# Side-chain edits to a minibinder against a dinitrogenase iron-molybdenum cofactor biosynthesis domain

The site posed a mixed chemical problem: nonpolar side chains lay among charged groups and exposed backbone, so a binder had to cover the former without stranding the latter away from water. The target was a dinitrogenase iron-molybdenum cofactor biosynthesis domain-containing protein, and the starting design was a 71-residue helical minibinder. All structures were computed, and every effect on binding was a prediction rather than a measurement.

Target sequence: MKKRILVPIEEPRGMESRIFEHFGRTPYFALLELGEGGEILRIEFPPNEGGHSGGFTHDWVLKLSPEIVLVRGMGPRGLGRLKSAGISVFQTDDETLKDAVAAFVQGRLRELAVPCHTENGHDCHRNRG

Starting binder sequence: SRKEARKYSLKGYKLAKEKGLMQNEGAMLGELSFHIGEHYAAQGKKKEKKAEKYYKMAYKYFSEAIKKHDQ

Predicted starting complex, target first:
Amino acid sequence: MKKRILVPIEEPRGMESRIFEHFGRTPYFALLELGEGGEILRIEFPPNEGGHSGGFTHDWVLKLSPEIVLVRGMGPRGLGRLKSAGISVFQTDDETLKDAVAAFVQGRLRELAVPCHTENGHDCHRNRG
Amino acid sequence: SRKEARKYSLKGYKLAKEKGLMQNEGAMLGELSFHIGEHYAAQGKKKEKKAEKYYKMAYKYFSEAIKKHDQ
């Protein structure tokens, strides 16, 4: 199955593009498509049309239709919105696009999750208000 | 073989760079594939087949980018 991967970047510099830390304020994205055999099929560098004027980065991201987002960090509101749309979000400590994608392909990145407190004897479903 | 695949992919990489193609999508795909191949190769013989696979991808992409440029 093909996978569309989105990465916030500072500016398009090919595979040396630096990952932008503040997802909501990122000026550009890298958008990659991976094939079933792990081949890299496409790469694009669309600007963040949702964020350049104080707009809605997450709405723009949903229009780009990624299945996977790689970030150095993300706030809980943005994370919740992407996950509600079925997008998987992974955290990287890598500074460049090429290193983050390589780590993802090798299964070395951790998926970000919203904390749940079921382990404390309280069911999160029952405490939802 | 991994060794042979790396040799040809690196030759393609250097030629694409010499021709100023590293902003071309094909050459970028080749560069990423080569980089992943290097990561697998560094893990030794247990990842040798995966390294070879990505080096072959890199060679294919660099070759395609160079061919398109030369036309």

The binder's second helix ran from the target strand bearing Arg42 and Ile43 to the target helix spanning Lys98 to Gln106. Its third helix lay along the target loop from Gly37 to Ile40. Each step edited the binder, beginning from the best design so far.

## 1. Isoleucine 36 to valine

Binder Ile36, in the second helix, rested against target Ala102 and Val105. With valine the design ranked lower, and isoleucine was kept. The shorter side chain still met Ala102 but no longer reached Val105, which probably left this nonpolar surface less well covered.

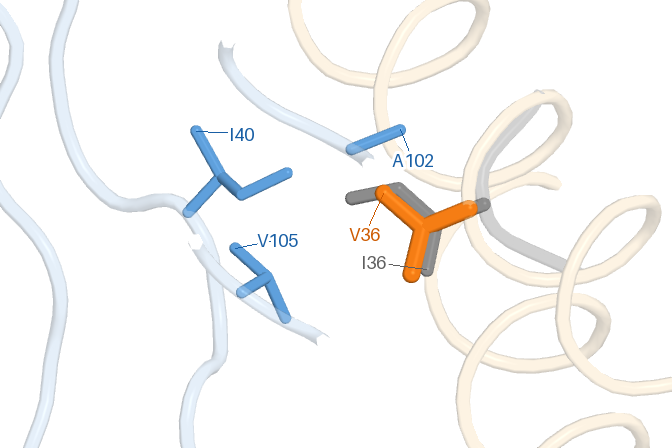
Isoleucine 36 to valine near target Ile40, Ala102 and Val105, with the old side chain gray, the new one orange and target residues blue. Each close-up shows one of several predicted models, with close polar atoms joined by dashes; the discussion ignores those that don't recur across predictions.

## 2. Methionine 57 to phenylalanine

Binder Met57, in the third helix, lay against target Glu39. Predicted binding improved, and the edit was carried forward. Phenylalanine kept the same partner, while binder Lys60 gained a salt bridge and binder Tyr61 a hydrogen bond to that glutamate. Binder Ile36 also reached target Ile40. The rigid ring may have seated the helix better against the loop.

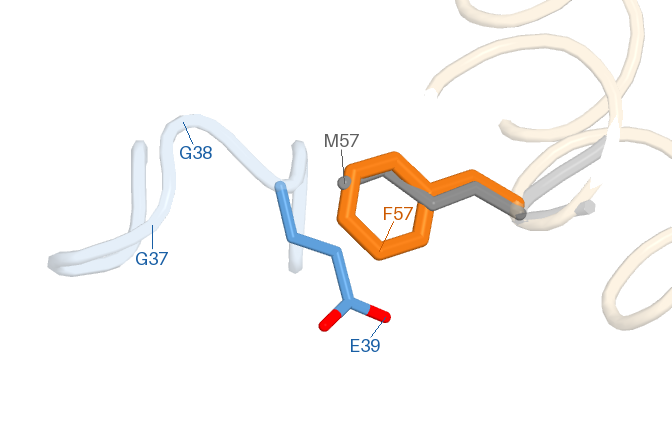
Methionine 57 to phenylalanine beside target Gly37, Gly38 and Glu39.

## 3. Glutamate 31 to asparagine

Binder Glu31, in the second helix, touched target Met15 and sat near the like charge of target Glu16. The variant ranked far worse and was dropped. It could not be placed reliably on the target. Removing a repulsion might have been expected to help, and the earlier contacts did not explain so large a loss.

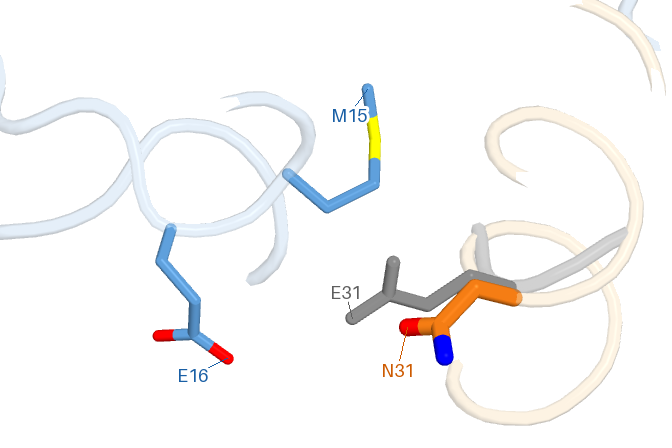
Glutamate 31 to asparagine, overlaid on the earlier design's pose, with target Met15 and Glu16.

## 4. Leucine 32 to glutamine

Binder Leu32 sat at the center of the interface among target Met15, Ile40, Lys98 and Val101. Computed binding went down sharply, so leucine stayed. No dependable bound arrangement emerged. A polar amide would probably lose its water in this largely nonpolar pocket without finding hydrogen bonds in return.

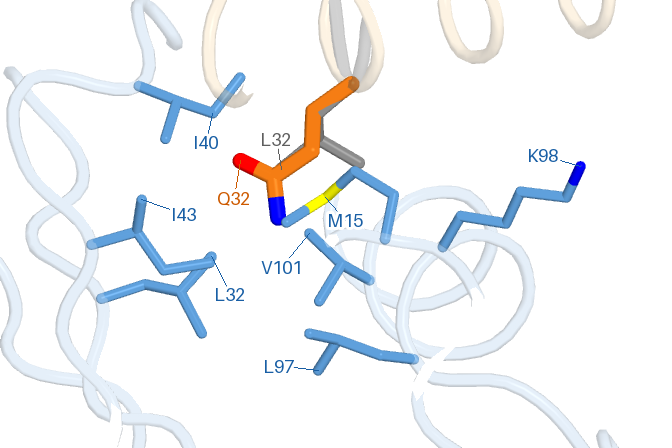
Binder leucine 32 to glutamine, overlaid on the earlier pose, with the target's Met15, Leu32, Ile40, Ile43, Leu97, Lys98 and Val101.

## 5. Methionine 28 to alanine, glutamine 43 to asparagine and phenylalanine 57 to lysine

In the binder's second helix, Met28 contacted target Gly14 and Phe45, and Gln43 grazed target Gln106. Binder Phe57 covered target Glu39. Predicted binding was far weaker, and all three edits were discarded. The variant's position on the target was uncertain. Loss of nonpolar bulk at positions 28 and 57 was a plausible cause, but no edit was tested alone.

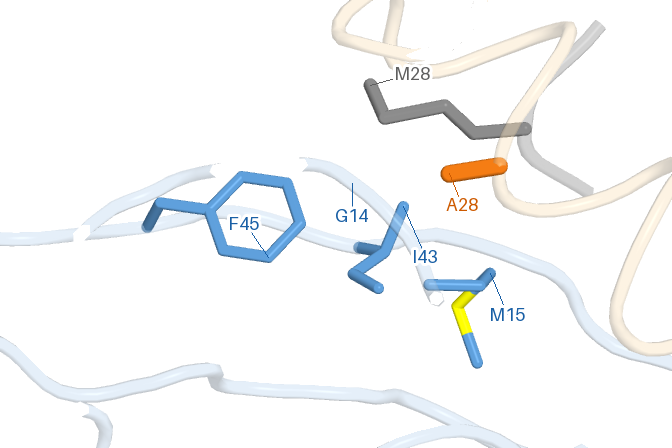
Methionine 28 to alanine with target Gly14, Met15, Ile43 and Phe45.

## 6. Isoleucine 36 to proline

In the best design so far, binder Ile36 touched target Ile40, Ala102 and Val105. The proline variant ranked far lower and was set aside. Its binding mode was unresolved. Proline lacks the backbone amide hydrogen that a helix uses, so it may have distorted the second helix while also removing nonpolar contact.

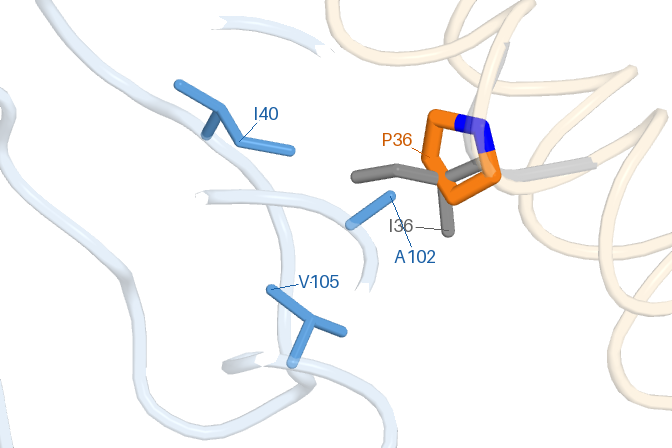
Isoleucine 36 to proline, superimposed on the earlier pose, with target Ile40, Ala102 and Val105.

## 7. Histidine 35 to lysine

Binder His35, in the second helix, lay against target Lys98 and hydrogen-bonded to target Asp99. Predicted binding was greatly reduced, and histidine was retained. The lysine formed a salt bridge with Asp99 but gave up the contact with Lys98. Elsewhere, binder Glu31 paired with Lys98, while binder Ile36 lost target Ile40. The new charge pairs apparently could not replace a ring's close fit.

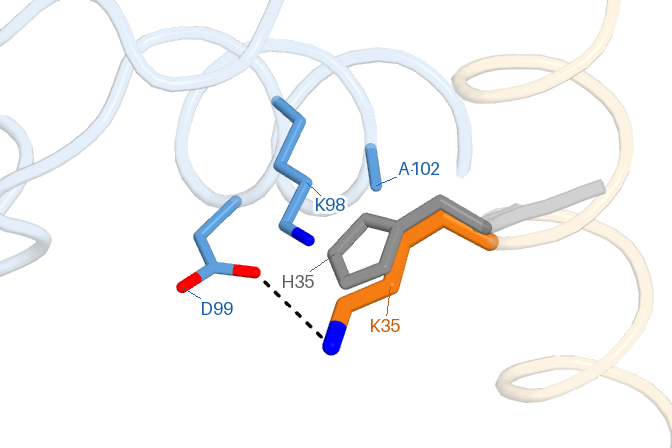
Histidine 35 to lysine with target Lys98, Asp99 and Ala102.

## 8. Glutamine 23 to phenylalanine, serine 33 to histidine and tyrosine 61 to arginine

Binder Gln23, in a loop, and Ser33, in the second helix, had no consistent target partners. Binder Tyr61, in the third helix, hydrogen-bonded to target Glu39 and the backbone of target Ile40. The variant ranked higher and became the best design so far.

Phe23 lay against target Arg13 and Gly14. His33 contacted target Glu39 and Ile40 and hydrogen-bonded to the latter's backbone. Arg61 formed a salt bridge with Glu39 and a hydrogen bond to the backbone of target Leu41. Binder Glu31 also paired with target Lys98, and binder Tyr54 reached target Val105. The broader interface probably helped, although no single edit could be credited.

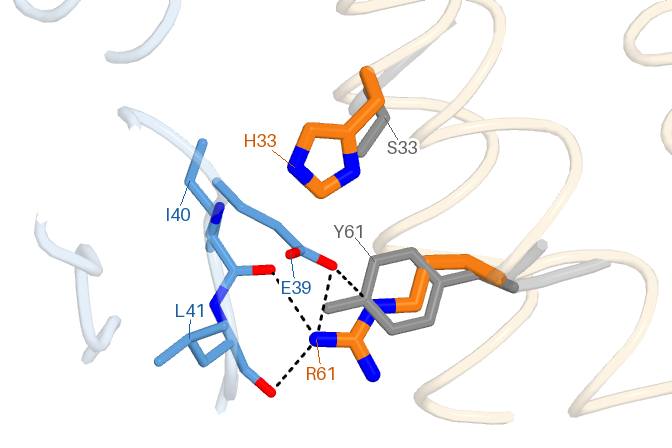
Tyrosine 61 to arginine and serine 33 to histidine with target Glu39, Ile40 and Leu41.

## 9. Tyrosine 40 to tryptophan

Binder Tyr40, late in the second helix, leaned on target Gln106. Predicted binding was essentially unchanged, and tyrosine stayed. Tryptophan met the same residue. Binder His39 gained contacts with target Ala102 and Gln106, but binder Met28 lost target Met15 and binder Glu31 lost its salt bridge, so the changes may have offset each other.

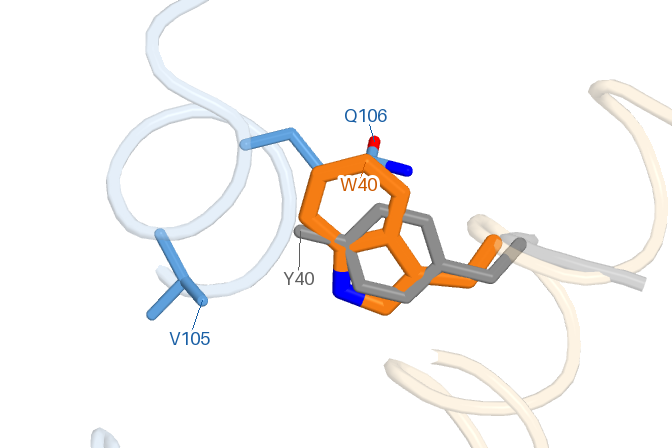
Tyrosine 40 to tryptophan beside target Val105 and Gln106.

## 10. Isoleucine 36 to methionine, lysine 53 to arginine and phenylalanine 57 to tyrosine

Binder Ile36 touched target Ala102 and Val105. In the binder's third helix, Lys53 hydrogen-bonded to the backbone of target Gly37, and Phe57 covered target Glu39. Computed binding went down, and none of the edits was kept. Met36 additionally reached target Val101 and Tyr57 stayed on Glu39, but Arg53 only brushed Gly37, and binder Tyr54 lost Val105. The missing backbone bond may have contributed, though the effects could not be separated.

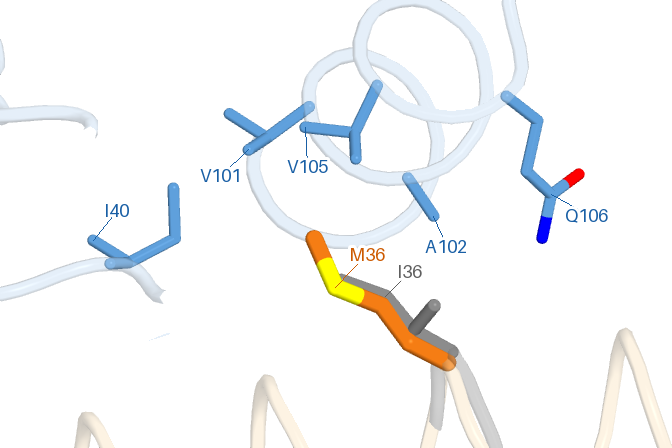
Isoleucine 36 to methionine with target Ile40, Val101, Ala102, Val105 and Gln106.

## 11. Leucine 10 to arginine

Binder Leu10, in the first helix, made no lasting contact with the target. The variant ranked about the same and was not adopted. Arginine also stayed clear of the interface, which likely explained the indifference, although the salt bridge between binder Glu25 and target Arg42 disappeared from the model.

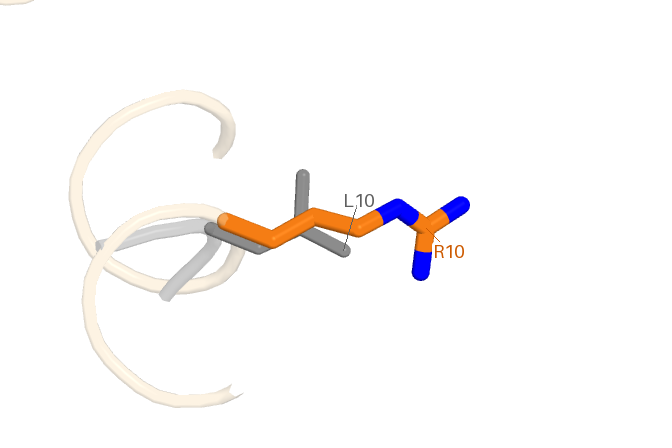
Leucine 10 to arginine, with no target residue near enough to be drawn.

## 12. Asparagine 24 to threonine

Binder Asn24 lay in the loop before the second helix, without a regular target partner. Computed binding held roughly level, and asparagine remained. Threonine found no partner either. Binder Glu31 lost its salt bridge to target Lys98, suggesting that this direct pairing was dispensable.

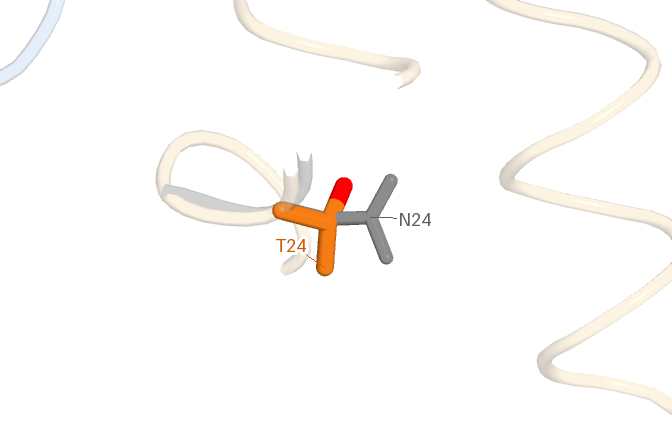
Asparagine 24 to threonine, with no target residue within drawing range.

## 13. Glutamate 31 to aspartate

Binder Glu31 touched target Met15, lay near target Glu16 and paired with target Lys98. Predicted binding was about the same, so glutamate was kept. Aspartate, still close to Glu16, lost Met15 but preserved the salt bridge. Beside the asparagine result in step 3, this suggested that charge mattered more than length.

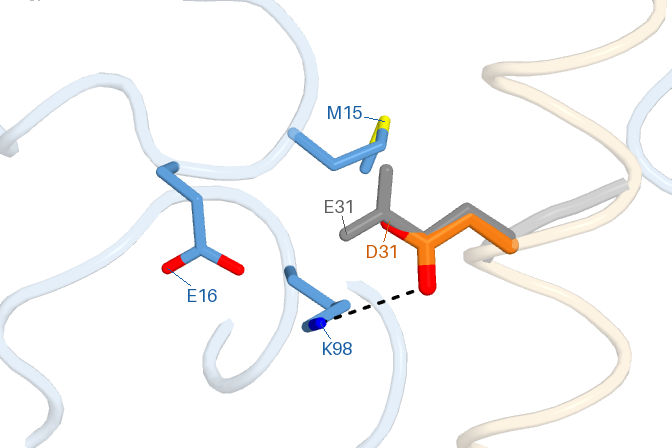
Glutamate 31 to aspartate with target Met15, Glu16 and Lys98.

## 14. Histidine 33 to valine

Binder His33 rested on target Glu39 and Ile40 and hydrogen-bonded to the Ile40 backbone. With valine the design ranked far worse, and the edit was rejected. Val33 merely touched Ile40, and binder Tyr54 lost target Val105. Valine's side chain cannot hydrogen-bond and its branching suits helices poorly, either of which may have contributed.

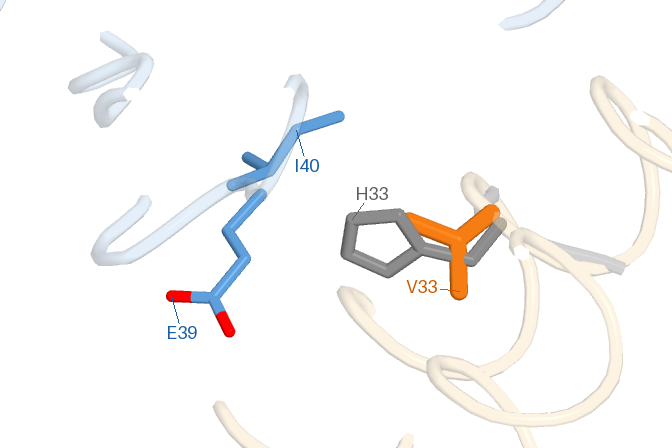
Histidine 33 to valine beside target Glu39 and Ile40.

## 15. Glutamate 31 to arginine

Binder Glu31 lay on target Met15, near both acidic Glu16 and basic Lys98 of the target. Reversing its charge made predicted binding much weaker, and glutamate stayed. Arginine formed a salt bridge with Glu16 but lost Met15 and Lys98, while binder Ile36 lost target Val105. All three replacements at this position fitted a preference for negative charge, perhaps owing to the nearby Lys98.

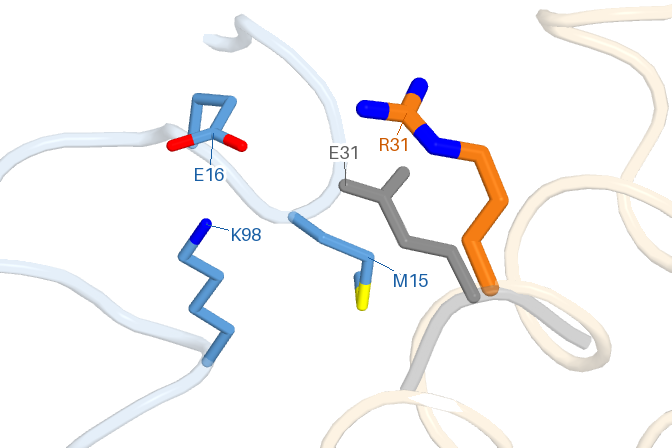
Glutamate 31 to arginine with target Met15, Glu16 and Lys98.

## 16. Histidine 33 to phenylalanine, phenylalanine 57 to arginine and arginine 61 to asparagine

Binder His33, Phe57 and Arg61 surrounded target Glu39, with His33 and Arg61 also bonding to the target backbone at Ile40 and Leu41. Computed binding went down steeply, and the set was discarded. Phe33 only skimmed target Gly38, while Arg57 and Asn61 bonded to the target backbone at Glu36 and Gly38, respectively. Binder Glu25 lost its salt bridge and binder Lys53 its backbone bond. Together, the edits appeared to shift the binder's hold on the loop.

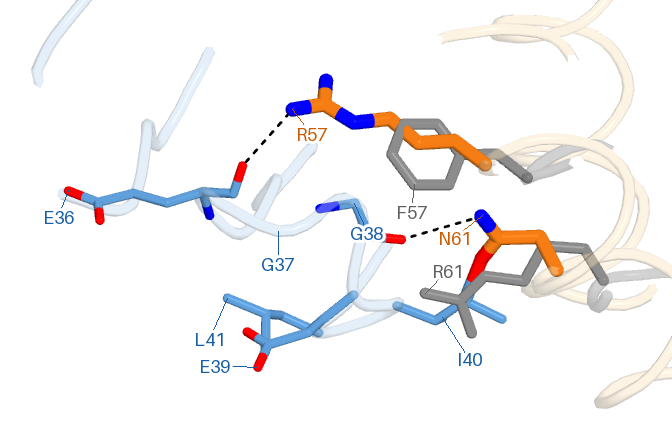
Phenylalanine 57 to arginine and arginine 61 to asparagine along target Glu36 through Leu41.

## 17. Glutamine 43 to methionine

Binder Gln43 made only glancing contact with target Gln106. The ranking hardly moved, and glutamine was retained. Methionine lightly brushed target Gln106 and Arg108, probably too far out on the rim for its nonpolar character to matter.

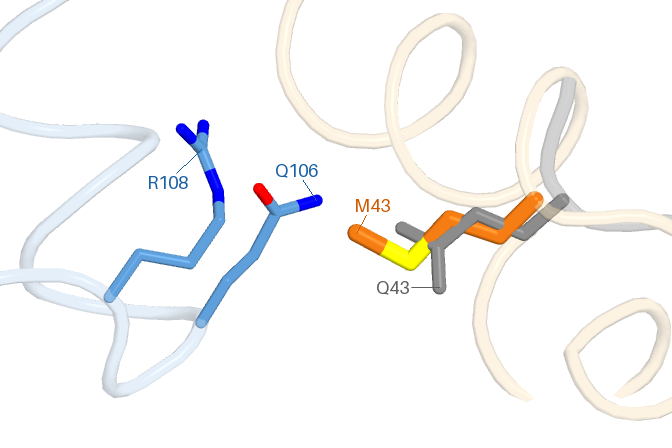
Glutamine 43 to methionine near target Gln106 and Arg108.

## 18. Glutamate 25 to tyrosine

Binder Glu25, at the start of the second helix, formed a salt bridge with target Arg42 and a hydrogen bond to the backbone of target Ile43. Predicted binding was reduced, and the edit was dropped. Tyrosine exchanged both for contact with target Phe45, and binder Phe23 lost target Arg13 and Gly14. Because the salt bridge had vanished harmlessly in step 11, the backbone bond or the neighboring contacts may have mattered more.

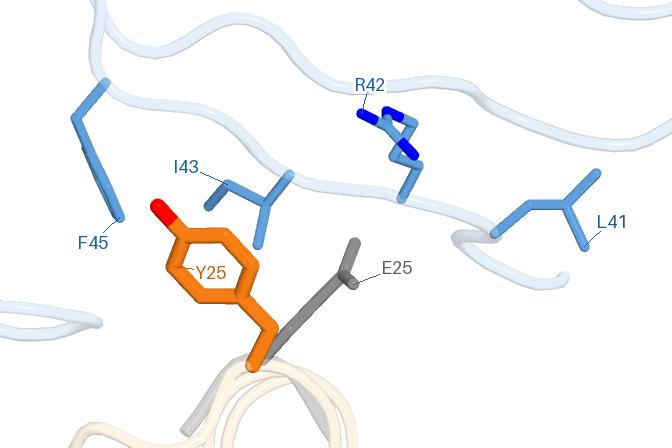
Glutamate 25 to tyrosine with target Leu41, Arg42, Ile43 and Phe45.

## 19. Histidine 35 to tyrosine, histidine 39 to lysine and arginine 61 to tyrosine

In the binder's second helix, His35 engaged target Lys98 and Asp99, and His39 touched target Gln106. Binder Arg61 held target Glu39 and the Leu41 backbone. The variant ranked about level with the best design so far and did not replace it.

Tyr35 kept histidine's contacts, including the hydrogen bond, and added target Ala102, whereas Lys39 made only faint contact. Tyr61 hydrogen-bonded to target Glu39 and the Ile40 backbone. Both tyrosines plausibly filled their predecessors' roles, though opposing effects could have canceled.

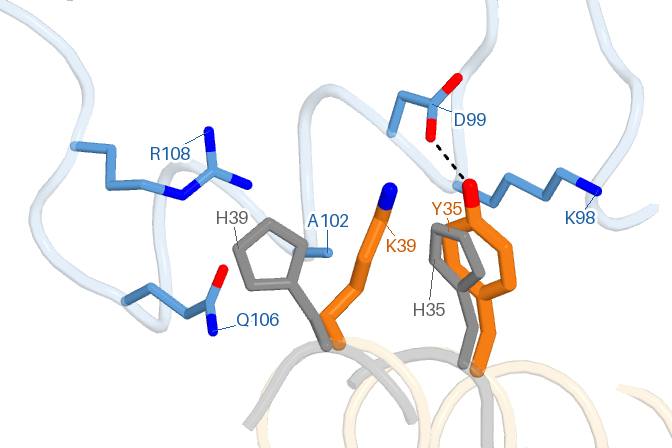
Histidine 35 to tyrosine and histidine 39 to lysine with target Lys98, Asp99, Ala102, Gln106 and Arg108.

## The final design and the target's preferences

The overall best was the design from step 8, which ranked far higher than the start. It combined methionine 57 to phenylalanine with glutamine 23 to phenylalanine, serine 33 to histidine and tyrosine 61 to arginine.

Final binder sequence: SRKEARKYSLKGYKLAKEKGLMFNEGAMLGELHFHIGEHYAAQGKKKEKKAEKYYKFAYKRFSEAIKKHDQ

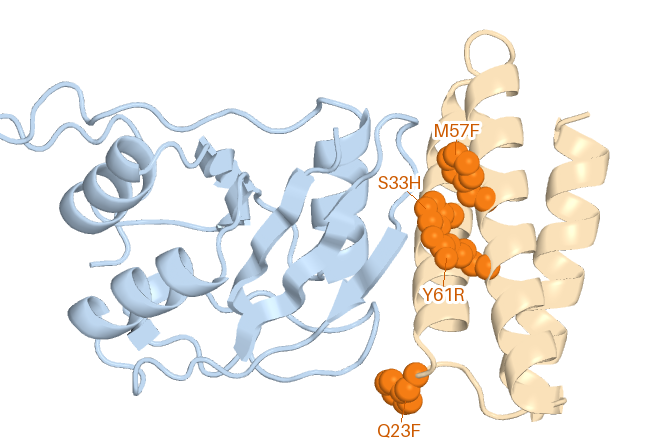
The whole final complex, with the target pale blue, the binder pale orange and side chains that differ from the start as orange spheres.

The predictions favored a nonpolar center on the binder's second helix, with leucine at 32 and isoleucine at 36, adjoined by Met28 and Leu29, which were not tested individually. Around it, they favored an acid at 31 and a hydrogen-bonding ring at 35, facing target Lys98 and Asp99. Along the target's loop and strand, they favored phenylalanine at binder position 57 and side chains able to bond to exposed backbone: glutamate at 25, histidine at 33 and, less certainly, lysine at 53 and arginine or tyrosine at 61. Binder Phe23 extended the interface, though its own contribution was not isolated.

The edits tried at binder positions 10, 24, 40 and 43 made little difference. The predictions disfavored a polar residue at 32, a shorter side chain or proline at 36, valine at 33, tyrosine at 25 and loss of the negative charge at 31. They also disfavored a positive charge at 31 or 35, even where it formed a new salt bridge.